Side chains at a minibinder interface

The binder covers one face of a helix in a helix-turn-helix domain-containing protein from Sphingobacterium. A stripe of leucine, isoleucine and valine runs along this face, bordered by polar and charged residues, and the 88-residue minibinder lays its first and third helices against it.

Target sequence: MSHLEEIVLLLREINEKLSATAHHILSVSDRKDVGPVDQLMTRMAVVSRLGISERTYNRWVKSGILRPICLGNKHYYREADLHDAIQRSIAKGLL

Starting binder: PSFLARARSLGRQASTFSSALAGGRRPSERFVRDFQRAVRENEAYARRQLARARREGNVYKREAYAEIAAQWREIRGYVDRLAARLAQ

Computed backbone of the complex, before any changes:
């Protein structure tokens, strides 16, 4: 692998990490401005949409792949949050 | 240091920044400022190398540096937004 190709791959990794961090931090701040609850995906909607087991869902939340908005003990997602989680999974080779 | 070495160093800084934020810790203002500067300097370098590759007609380098410059621009955007949020 040439040095330029190695740099491209490294920068994609850096970009992904910072994108995930930015989404996490901005998502926490966005909880103050969470829109109507009917615009959020529930835990069950995410499990169904991704086609994963509840066991996998819990594992991915624990590992940081899935980053829910927590309202009490309920998990909610914005569409952008789910798209970012999918990108993290692809980068880690899980999809 | 070589371009690869600078990219690896920034990778470690990005990991440090991300880890601190994930742990609820606030990176120092100096760390954030130095990180932002390094990102901007590396973006500028990549843009100069892209311009050089275009003048030389080197398609391989042109494509590589175009991608590298685009990646640095996105990274700068994330870092700047995170730094602005942390300043609140």

Every structure and binding outcome here is computed rather than measured. Each variant is a binder carrying one mutation and is compared with the parent, the best design up to that point.

1. Does Leu82 to Trp weaken the predicted interaction? Result: Yes, it weakens it. In the parent, Leu82 on helix 3 rests against target Thr21, Ala22 and Ile25. The variant cannot be placed reliably, so crowding by the large indole ring is only a plausible explanation.

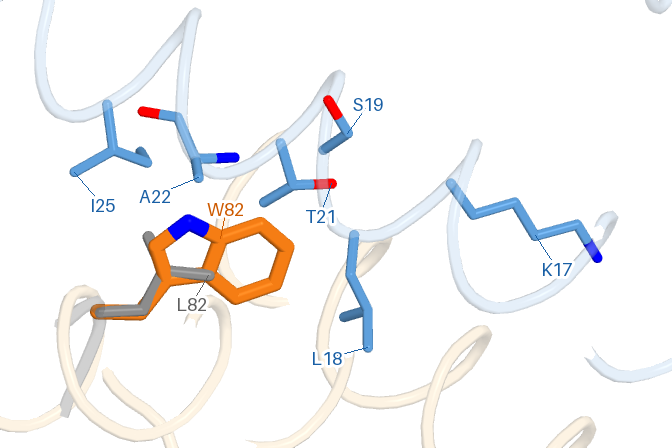
Leu82 to Trp, overlaid on the parent's pose, with the old side chain gray, the new one orange and target residues, including Thr21, Ala22 and Ile25, blue. These views use one predicted model apiece and draw its polar contacts as dashes; the text counts only contacts that most of the models share.

2. If Tyr78 to Leu is the only difference from the parent, does predicted binding remain the same? Result: Yes, about the same. On helix 3, leucine keeps tyrosine's packing against target Leu18 and Ser19 but loses the Ala22 contact and the hydrogen bond to Ser19, which appear dispensable. The parent stays.

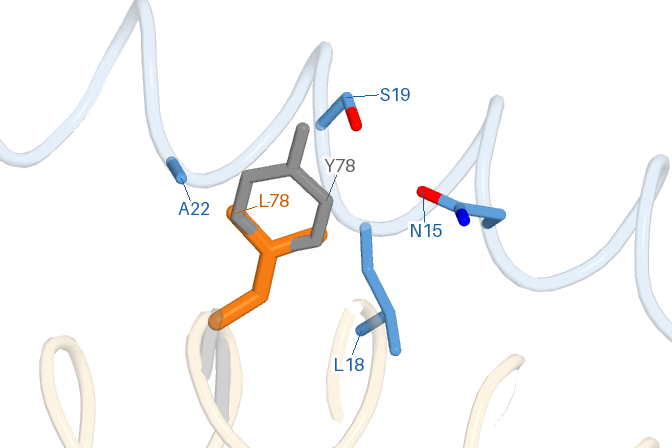
Tyr78 to Leu beside target Leu18, Ser19 and Ala22.

3. Does Ser18 to Asn leave the predicted affinity intact? Result: Yes, it is essentially intact. Either polar side chain hydrogen-bonds from helix 1 to target Thr21. Elsewhere, packing is gained at target Leu18 and Asn15, while a contact with Leu10 and a hydrogen bond to Lys17 disappear, perhaps balancing out. Serine stays.

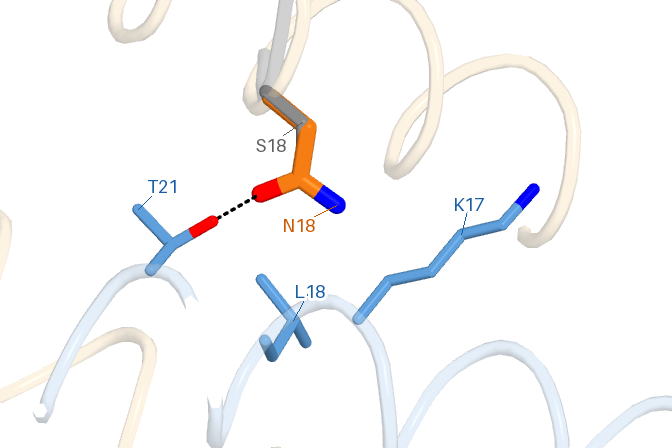
Ser18 to Asn near target Lys17, Leu18 and Thr21.

4. With Ile75 to Ser, is the modelled complex more or less stable? Result: Less stable. Ile75, midway along helix 3, sits against target Ile14, Asn15 and Leu18. The variant's placement is uncertain, but small, polar serine probably leaves this largely hydrophobic patch poorly covered.

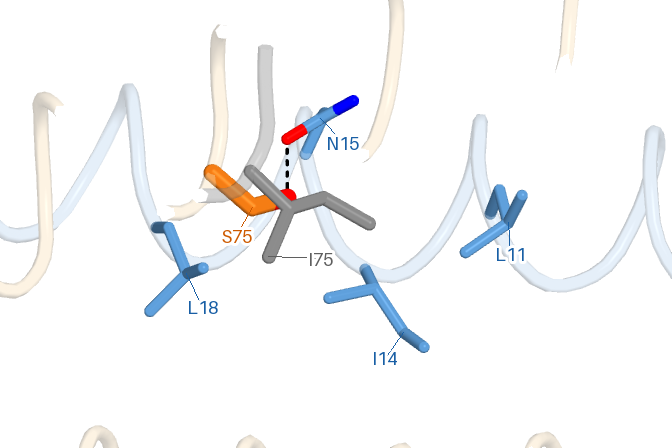
Ile75 to Ser with target Ile14, Asn15 and Leu18.

5. Which way does predicted binding move with Ala14 to Met? Result: Downward. Alanine's methyl group on helix 1 meets target Leu18. Methionine may be too long for that space, though there is no trustworthy model of the variant complex to confirm it.

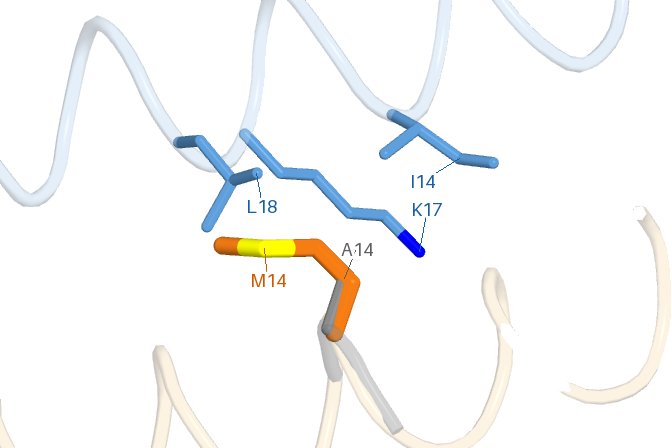
Ala14 to Met, overlaid on the parent's pose, near target Ile14, Lys17 and Leu18.

6. After Gln71 to His, is the binder expected to attach better? Result: No, about as before. Histidine reproduces glutamine's role on helix 3, lying against target Leu11 and Arg12 and hydrogen-bonding to Asn15. One polar residue seems to stand in for the other, and the parent is unchanged.

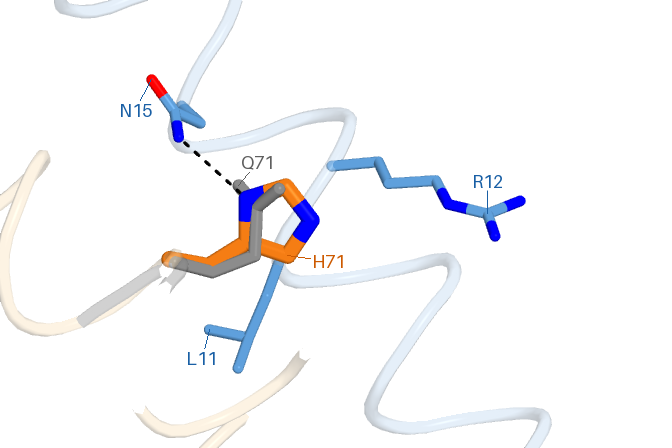
Gln71 to His beside target Leu11, Arg12 and Asn15.

7. Does Leu82 to Ala weaken the computed interaction? Result: Yes, greatly. No dependable binding arrangement emerges. A lone methyl group probably cannot span target Thr21, Ala22 and Ile25 as leucine does.

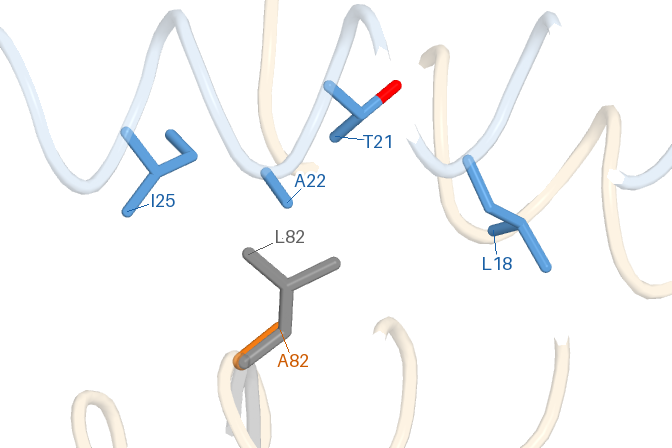
Leu82 to Ala, overlaid on the parent's pose, near target Thr21, Ala22 and Ile25.

8. If Leu82 to His is the only change, does predicted binding remain the same? Result: No, it decreases sharply, and the binder's placement is again uncertain. Histidine is closer to leucine in size, but flat and polar. Together with tryptophan and alanine, it suggests that the patch around target Ala22 and Ile25 selects for both shape and hydrophobicity.

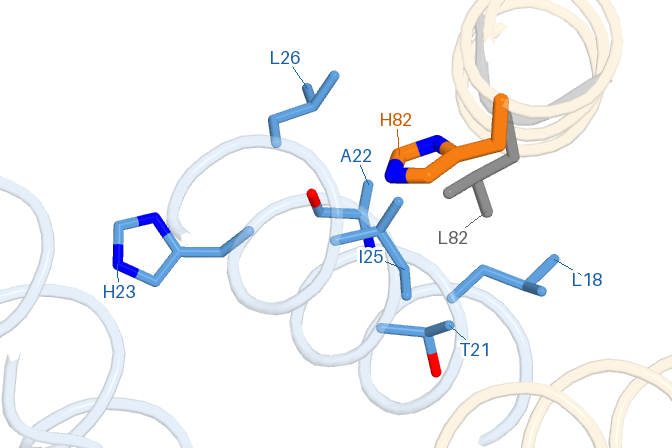
Leu82 to His, overlaid on the parent's pose, near target Thr21, Ala22 and Ile25.

9. Does Gln71 to Leu leave the predicted affinity unchanged? Result: No, it actually increases. Leucine gives up the hydrogen bond to target Asn15 and packs against that residue instead, still touching Leu11 and Arg12. A nonpolar side chain likely suits target Leu11 and the carbon stem of Arg12 better than glutamine or histidine does. This variant becomes the parent.

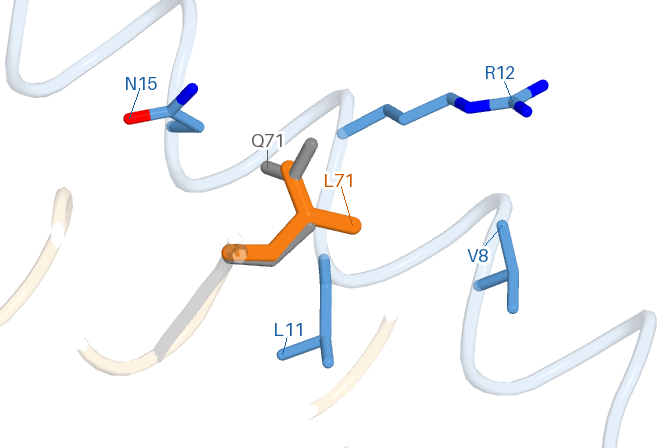
Gln71 to Leu among target Val8, Leu11, Arg12 and Asn15.

10. With Tyr60 to His, is the modelled complex more or less stable? Result: About equally stable. Tyrosine, early in helix 3, hydrogen-bonds to target Ser2 and touches Leu4, whereas histidine makes no lasting contact. These peripheral interactions apparently add little. Tyrosine stays.

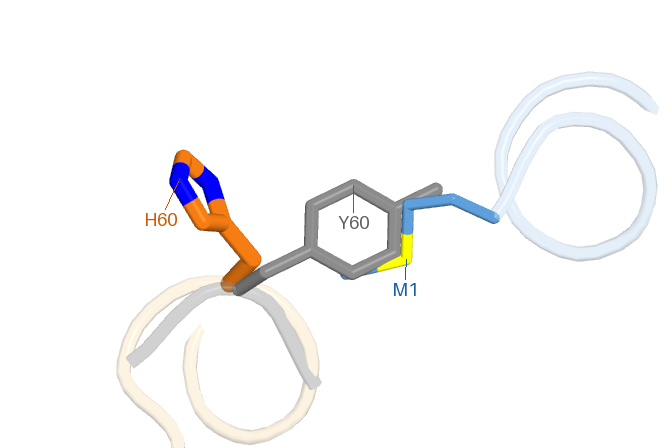
Tyr60 to His with target Met1.

11. Which way does predicted binding move with Glu74 to Asn? Result: It stays roughly flat. Glutamate on helix 3 hydrogen-bonds to target Asn15, which the shorter asparagine only grazes. Water may readily replace the lost partner. The parent keeps glutamate.

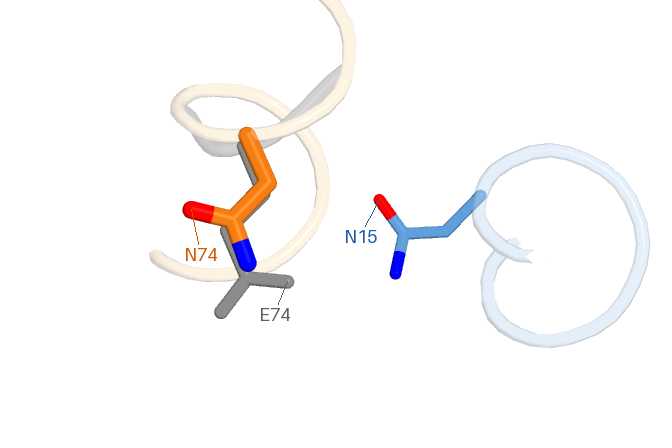
Glu74 to Asn beside target Asn15.

12. After Tyr78 to Leu, now in the parent carrying Leu71, is the binder expected to attach better? Result: No, about as before. Packing against target Leu18 and Ser19 persists. The hydrogen bond to Ser19 goes, as does binder Ile75's contact with target Leu18, at no evident cost. Tyrosine is retained.

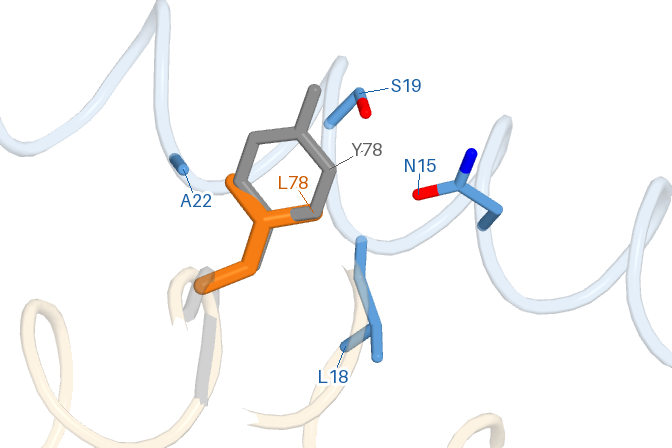
Tyr78 to Leu near target Asn15, Leu18 and Ser19.

13. Does Ala7 to Val weaken the predicted interaction? Result: No, the interaction tightens. Alanine on helix 1 hardly reaches target Ile7, Leu10 and Ile14, while valine settles against Ile7, Leu10 and Leu11. Its extra methyl groups probably fill a gap over the hydrophobic stripe. Binder Leu82 also picks up contact with target Thr21. Valine is carried forward.

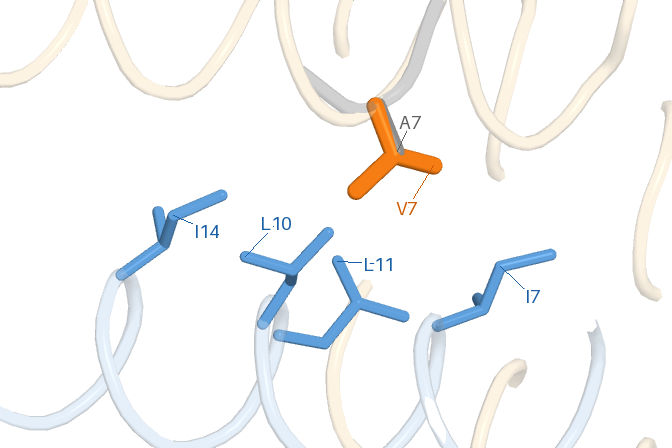
Ala7 to Val with target Ile7, Leu10, Leu11 and Ile14.

14. If Trp72 to Leu is the only difference from the parent, does predicted binding remain the same? Result: No, it increases. Both side chains reach from helix 3 to target Leu11, so that contact alone does not explain the gain. Binder Phe17 now meets target Leu18, hinting that the smaller residue lets the helices seat better. Leu72 joins the parent.

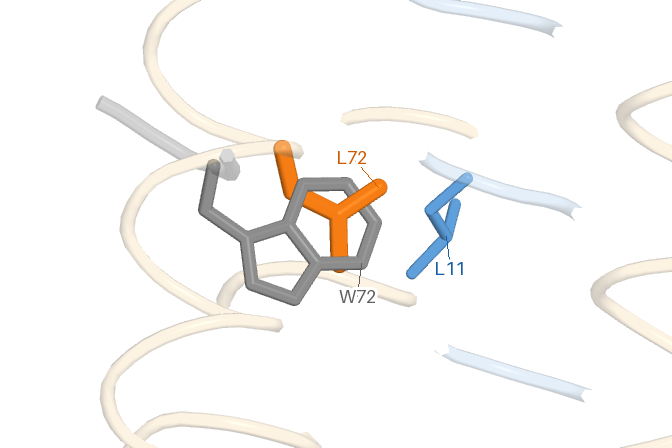
Trp72 to Leu beside target Leu11.

15. Does Phe3 to Tyr leave the computed affinity intact? Result: Yes, it holds about level. Either ring lies against target Ile7 from the start of helix 1, and the added hydroxyl finds no partner on the target. Phenylalanine stays.

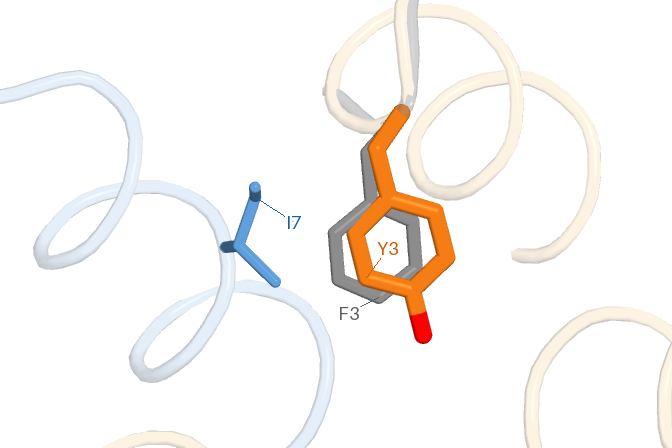
Phe3 to Tyr beside target Ile7.

16. With Arg85 to Lys, is the modelled complex more or less stable? Result: About equally stable. Near the end of helix 3, both positively charged residues touch target Leu26, presumably through their long carbon stems. Arginine is kept.

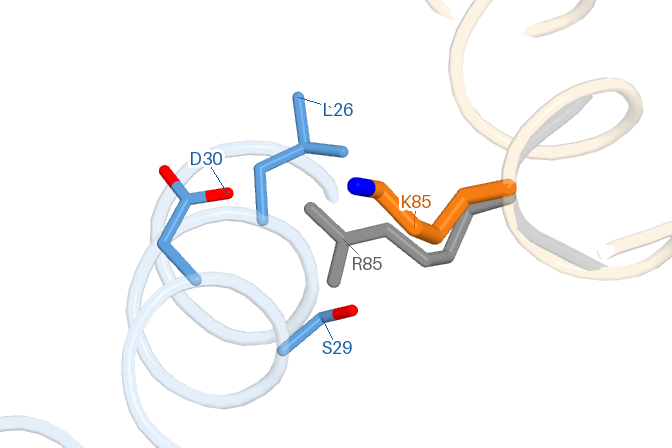
Arg85 to Lys near target Leu26, Ser29 and Asp30.

17. Which way does predicted binding move with Ile68 to Met? Result: It hardly moves. Methionine on helix 3 keeps isoleucine's contacts with target Ile7, Val8 and Leu11 and adds Leu4, while binder Leu10 reaches target Ile14. The cost of ordering a more flexible side chain may offset the added packing. Isoleucine stays.

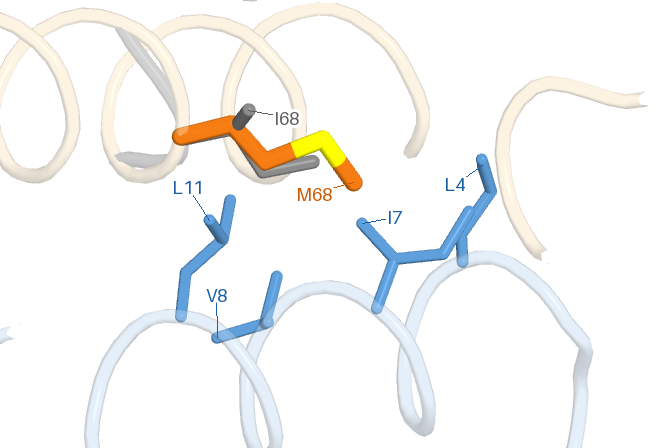
Ile68 to Met among target Leu4, Ile7, Val8 and Leu11.

The best design overall combines Gln71 to Leu, Ala7 to Val and Trp72 to Leu. It is predicted to bind far better than the starting binder, with a confidently modelled interface.

Final binder: PSFLARVRSLGRQASTFSSALAGGRRPSERFVRDFQRAVRENEAYARRQLARARREGNVYKREAYAEIAALLREIRGYVDRLAARLAQ

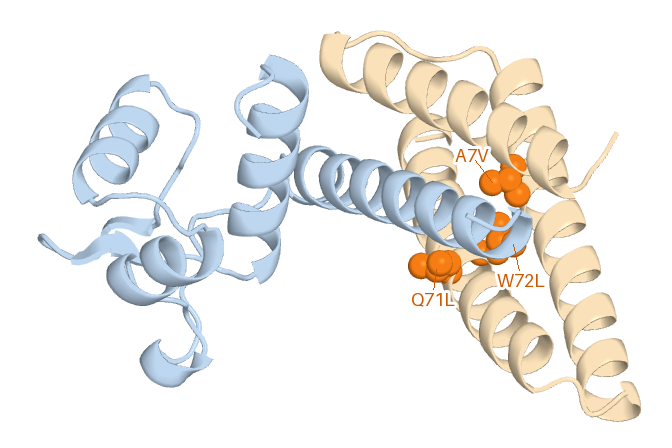
The final complex, with the target pale blue, the binder pale orange and the side chains that differ from the start as orange spheres.

Against this target, the predictions favor moderately sized aliphatic side chains along the hydrophobic stripe. Binder Val7, Leu71 and Leu72 gather around target Leu11, alongside binder Ile68, where methionine also serves. Further along, binder Ile75 covers target Ile14 and Leu18, and binder Leu82 covers target Ala22 and Ile25. Fit appears to matter more than bulk: the choices to avoid are serine at binder position 75, methionine in place of the small Ala14, and a tiny, polar or oversized residue at 82.

The predictions allow more freedom around the rim, where binder positions 3, 18, 60, 74, 78 and 85 each tolerate the replacement tried. Individual hydrogen bonds to target Ser2, Asn15 and Ser19 seem expendable, so the models favor securing snug nonpolar packing first.